Mutations in a minibinder designed against a PIN domain-containing protein

Target, a PIN domain-containing protein from Alphaproteobacteria: MALVADASVGLKWVLQEPDSHLAEALLAAEPDLLVPDFWLGEATNVLWLQVRRQRLTPDEARNGLALLRAVVEPVNTAGMNLHEIALDIGLAVNHSTYDTLYIAFAIAMGATSVVVSDAPFARAMRTHPDLAAMVVPLDAWARSQLVD

Starting binder, 91 residues: NELNELLNQLLAMAKDDDADLDVFIELAEKFAKLLLEFVKELIGDDDDDDISIESIKKKVDKSGNQTAFIYFNTFKVVVKKIEERKEKRNQ

The site on the target comprised W13, V14 and the adjoining L15–Q16 loop, a helical stretch bearing E24, and a helix running from D59 to V71. The starting binder met it mainly through helix 4, with additional contacts from helices 1 and 3. All structures and binding outcomes described here were computed, and none was measured. Mutations always refer to the binder, and each candidate was made from, and compared with, the running best, initially the starting design.

1. D61Y+Y71L was predicted to impair binding. In helix 3, Y61 gained a hydrogen bond and packing against target E24, where aspartate had made no steady contact. Position 71 in helix 4 only grazed target N63 with either residue. These contacts did not explain the decline.

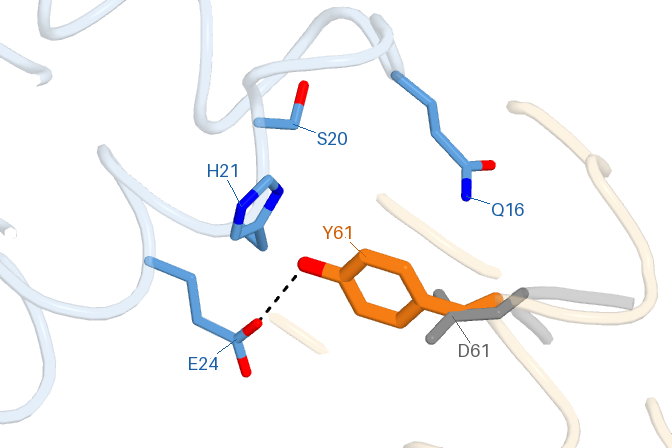
D61Y near target Q16, S20, H21 and E24, with the old side chain gray, the new one orange and target residues blue, as in all close-ups. Each close-up shows one of several predicted models, with close polar atoms joined by dashes; the text follows the consensus of the predictions, so the two can differ.

2. Q66N+N73M, both in helix 4, strengthened the modelled interaction and became the running best. N66 exchanged hydrogen bonds to the backbone of target V14 and Q16 for bonds to Q16 and the R55 backbone. M73 gave up a hydrogen bond to the target's W13 backbone and packed against W13 and E24, while binder L7 and L11 gained packing. Methionine plausibly suited the aromatic surface, although neither mutation was tested alone.

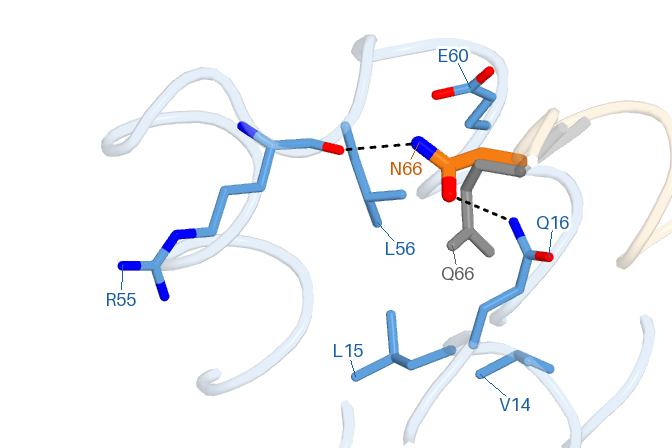
Q66N with target V14, L15, Q16, R55, L56 and E60.

3. E29K+N65D left computed binding essentially unchanged and was not kept. Position 29 in helix 2 had no steady target contact. In the loop before helix 4, D65 retained the backbone hydrogen bond to target Q16, and its charge near target E60 appeared tolerable.

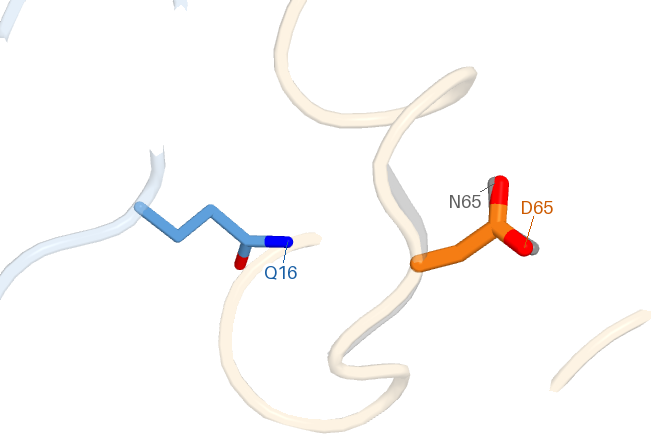
N65D beside target Q16.

4. With K15I+F69E, computed binding went down. I15 in helix 1 still packed against target A70 and removed a like charge near R69. In helix 4, however, F69 had covered target W13, V14, L15 and Q16, whereas E69 reached only Q16. Glutamate was probably a poor match for this largely hydrophobic patch.

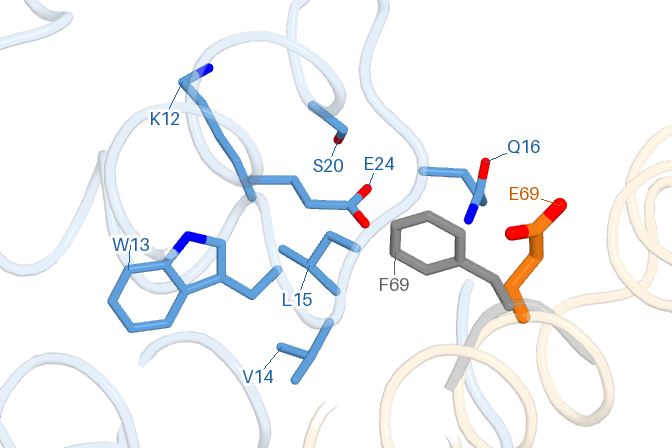
F69E with target K12, W13, V14, L15, Q16, S20 and E24.

5. K76R+E84D came out level in the prediction and was set aside. Both mutations in helix 4 conserved charge. R76 kept the salt bridge to target E24, and the shorter D84 no longer approached the like-charged target E30, with no evident benefit.

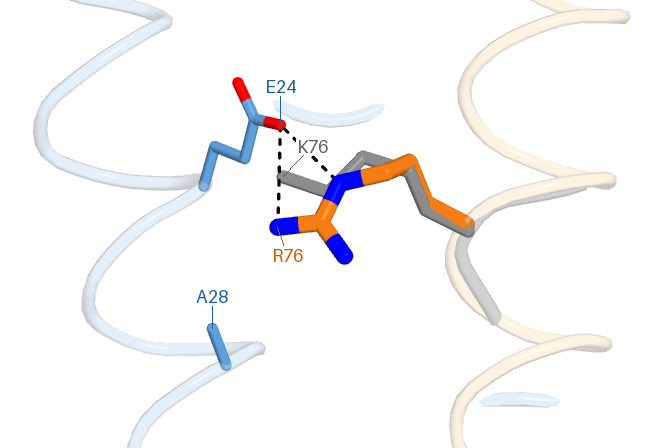
K76R near target E24 and A28.

6. L11I+F69M+E84K came out far behind in the prediction. L11 in helix 1 had packed against target A66, L67 and A70, but the β-branched I11 merely brushed A66. M69 retained only target Q16. A new salt bridge from K84 to target E30 apparently could not offset the loss of packing at two hydrophobic patches.

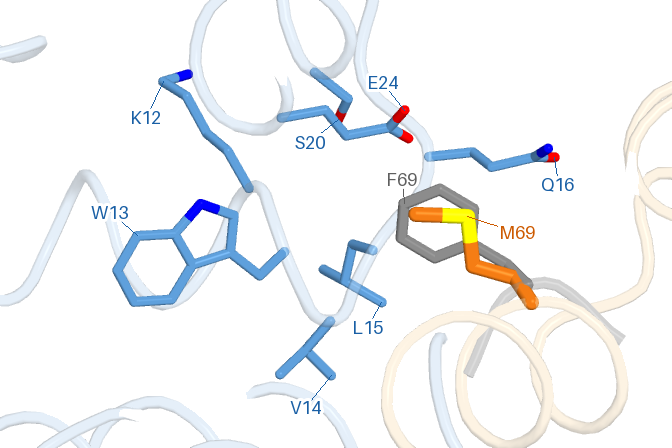
F69M with target K12, W13, V14, L15, Q16, S20 and E24.

7. The modelled interaction became much weaker with K57R+M73K. R57 in helix 3 lost the salt bridge to target E24. K73 formed one in its place but stopped packing against target W13, and binder L11, F69 and I70 each lost a contact. A charge at position 73 may have disrupted the hydrophobic centre of the interface.

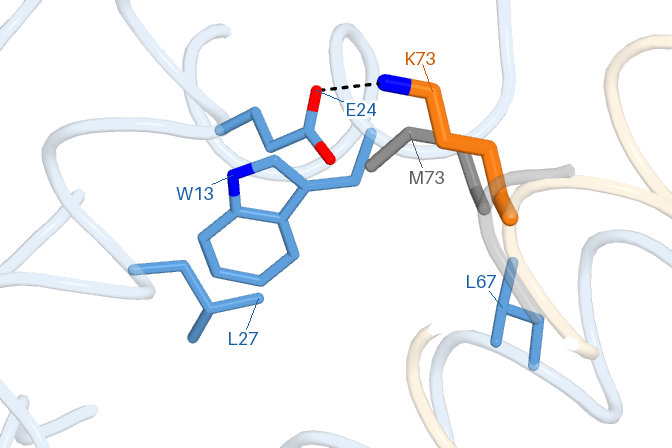
M73K with target W13, E24, L27 and L67.

8. L11M+I70L was predicted to impair binding severely. M11 only skimmed the three target residues against which leucine had packed. L70 in helix 4 kept target V14 and E60 but lost N63 and G64. Both replacements were hydrophobic, suggesting that side-chain shape mattered too.

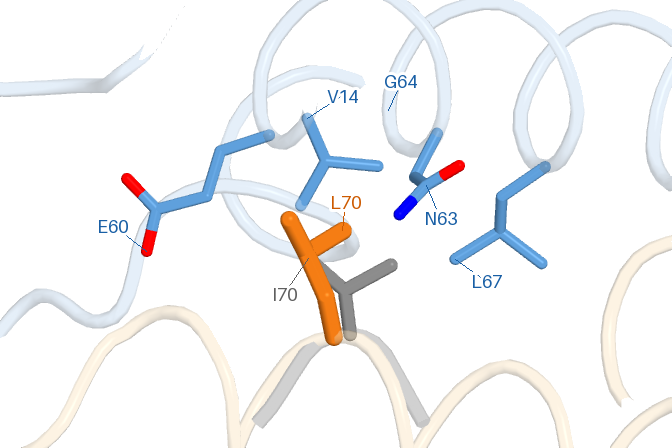
I70L with target V14, E60, N63, G64 and L67.

9. L11M+G64A+Y71F lowered computed binding. M11 packed against target A70 alone, and F71 stayed marginal to the interface. With alanine at binder position 64, hydrogen bonds from positions 64, 65 and 66 to target Q16 disappeared. Poorer packing in helix 1 and a shifted loop could both have contributed.

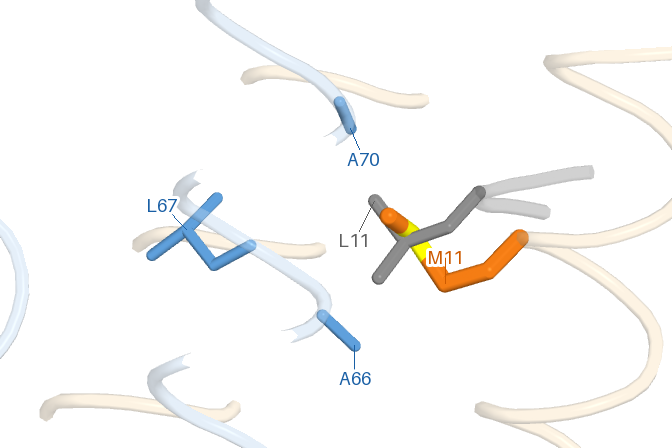
L11M facing target A66, L67 and A70.

10. For N4H+K57L+N65F, computed binding fell sharply. H4 in helix 1 preserved the hydrogen bond to target N63, but L57 could not form the salt bridge to target E24. F65 made little contact with target Q16, and binder positions 64 to 66 again lost their bonds to it. These combined polar losses may have caused the drop.

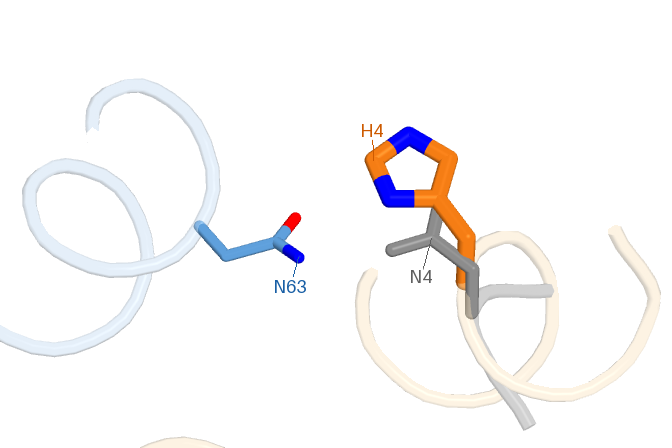
N4H beside target N63.

11. N65D+N66Y+M73P fell far behind in the prediction, and no reliable binding arrangement emerged. N65D had been tolerated in candidate 3, which pointed to the other mutations. Proline could have distorted helix 4 where M73 met target W13, and tyrosine may have crowded the space N66 had occupied.

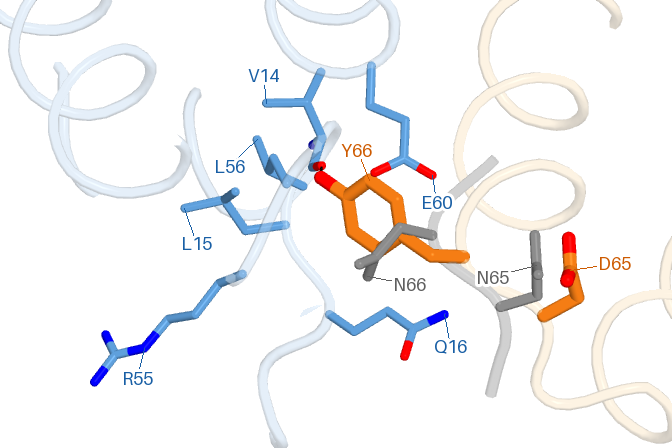
N66Y and N65D with target V14, L15, Q16, R55, L56 and E60.

12. T67V+F69Q+F72R, all in helix 4, greatly weakened the modelled interaction. V67 packed against target E60 but lost threonine's hydrogen bonds to it. Q69 bonded to the target's W13 backbone instead of packing on that residue, and R72 gained a salt bridge to target E24. Binder L11 also lost target L67 and A70. The new polar contacts seemed a poor exchange for those surrendered.

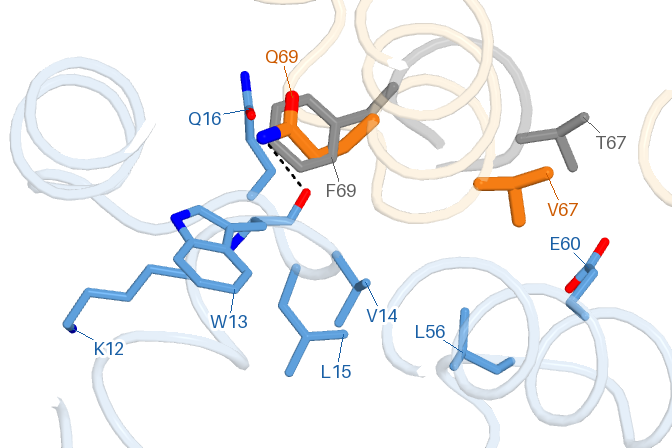
F69Q and T67V with target K12, W13, V14, L15, Q16, L56 and E60.

13. Computed binding dropped steeply with F72N+E84H, and the complex could not be modelled with confidence. F72 had scarcely touched target E24, and E84 had only lain near target E30, so the contacts offered no explanation. F72 may instead have supported the binder's own fold.

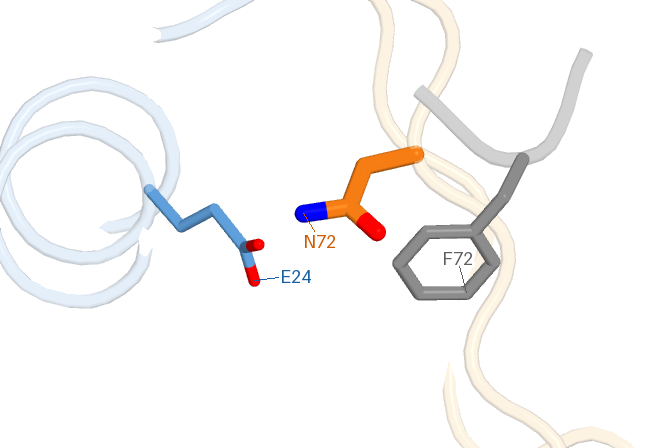
F72N near target E24, with the variant laid onto the earlier design's pose.

14. N66V+M73T came out behind in the prediction. V66 kept its packing on target L56 and E60 but formed no hydrogen bonds. T73 contacted target W13 and L67 but not E24. Binder K57 lost its salt bridge and the loop its bonds to target Q16, so the cost may have been spread across the interface.

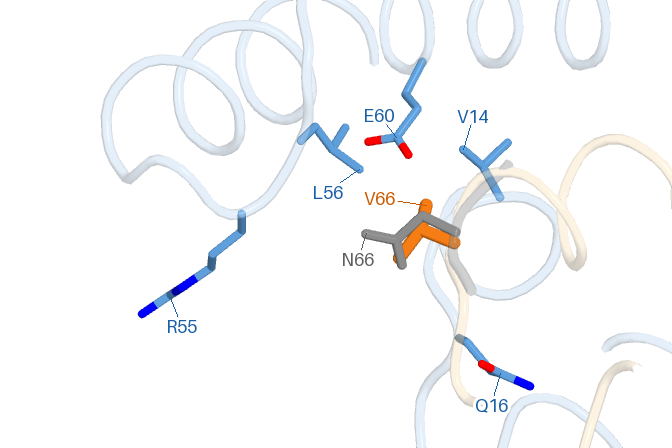
N66V with target V14, Q16, R55, L56 and E60.

15. G64P+N66H+K80S made no appreciable difference to computed binding and was not retained. P64 lost the backbone bond to target Q16, H66 kept only the packing on target L56 and E60, and S80 in helix 4 lost contact with target E30. The hydrogen bonds at 64 and 66 thus appeared dispensable in this combination, which cautioned against blaming earlier declines on them alone.

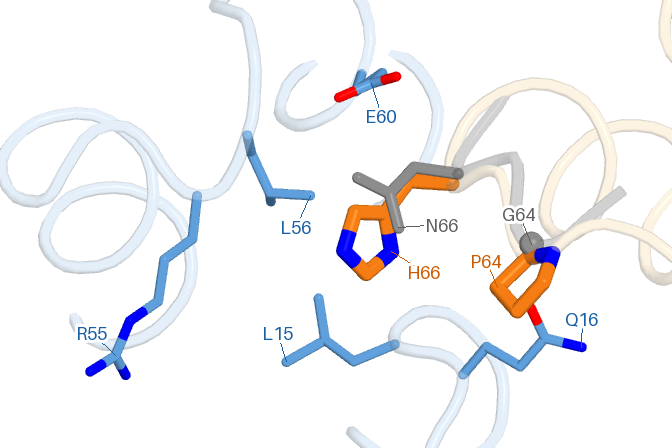
N66H and G64P with target L15, Q16, R55, L56 and E60.

16. N4D+N8Y+A14V, all in helix 1, was predicted to improve binding and became the running best. Where N8 had made no steady contact, Y8 packed against target A66 and hydrogen-bonded to N63 and the R62 backbone. D4 kept the bond to target N63 despite a like charge near D59, and binder V14 lightly touched target A70. Tyrosine, offering both a ring and a hydroxyl, was the likeliest contributor, though it was not isolated.

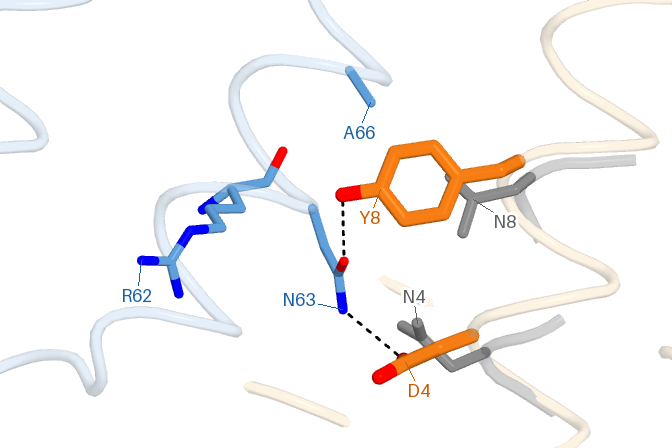
N8Y and N4D with target R62, N63 and A66.

17. F69Y+F72K sent computed binding far down and yielded no dependable model of the complex. The added hydroxyl may have fitted poorly where F69 had packed against target W13 to Q16, but the simultaneous loss of F72 was an equally plausible cause.

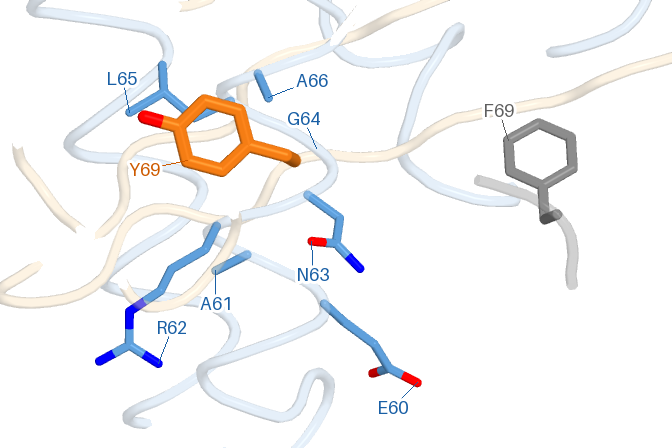
F69Y, with the variant laid onto the earlier design's pose and target E60 to A66 drawn.

18. F69Y+F72K+K86E likewise came out far behind in the prediction, again without a credible binding arrangement. K86 in helix 4 had made no steady target contact, and reversing its charge did not rescue the other two mutations.

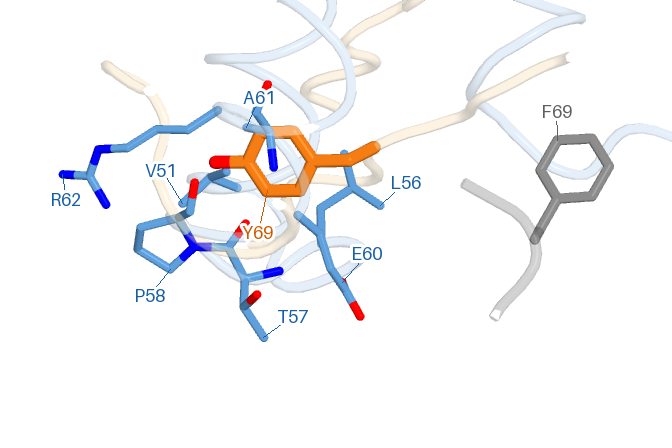
F69Y, with the variant laid onto the earlier design's pose and target V51, L56, T57, P58, E60, A61 and R62 drawn.

19. With Y8G+K57W+K76Q, the modelled interaction weakened. G8 lost all of tyrosine's target contacts. Both salt bridges to target E24 also went, as W57 only grazed target Q16 and Q76 made a neutral hydrogen bond to E24. Any of these losses could have contributed.

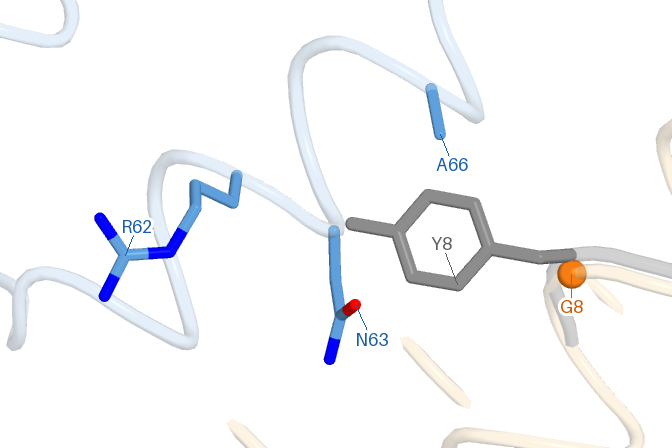
Y8G near target R62, N63 and A66.

The best design overall was candidate 16, carrying N4D+N8Y+A14V+Q66N+N73M. Its modelled interface was a confident one, and its predicted binding was far stronger than that of the starting design.

Final binder: NELDELLYQLLAMVKDDDADLDVFIELAEKFAKLLLEFVKELIGDDDDDDISIESIKKKVDKSGNNTAFIYFMTFKVVVKKIEERKEKRNQ

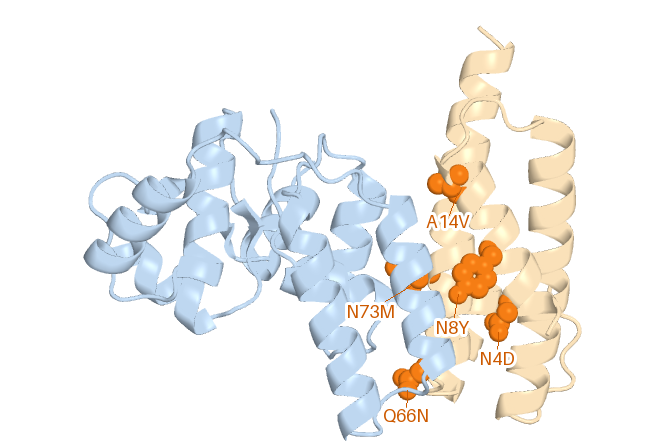
The final complex, with the target pale blue, the binder pale orange and side chains that differ from the start as orange spheres.

Although mutations were always tested in combination, the predictions favored two well-fitted hydrophobic contact regions. In helix 4, these were phenylalanine at 69 over target W13 to Q16, isoleucine at 70 against target V14, E60, N63 and G64, and methionine at 73 against target W13. In helix 1, they were leucine at 11 against target A66, L67 and A70, and tyrosine at 8 reaching target R62, N63 and A66.

Around these regions, the predictions favored lysine at 57 and lysine or arginine at 76 opposite target E24, threonine at 67 bonding to target E60, and asparagine or histidine at 66. Retaining F72 was also favored, despite its minimal target contact. Charged or polar residues at 69 and 72, lysine or proline at 73, and even conservative replacements at 11, 69 and 70 all belonged to candidates with weaker predicted binding, and an added salt bridge never made up for lost hydrophobic packing.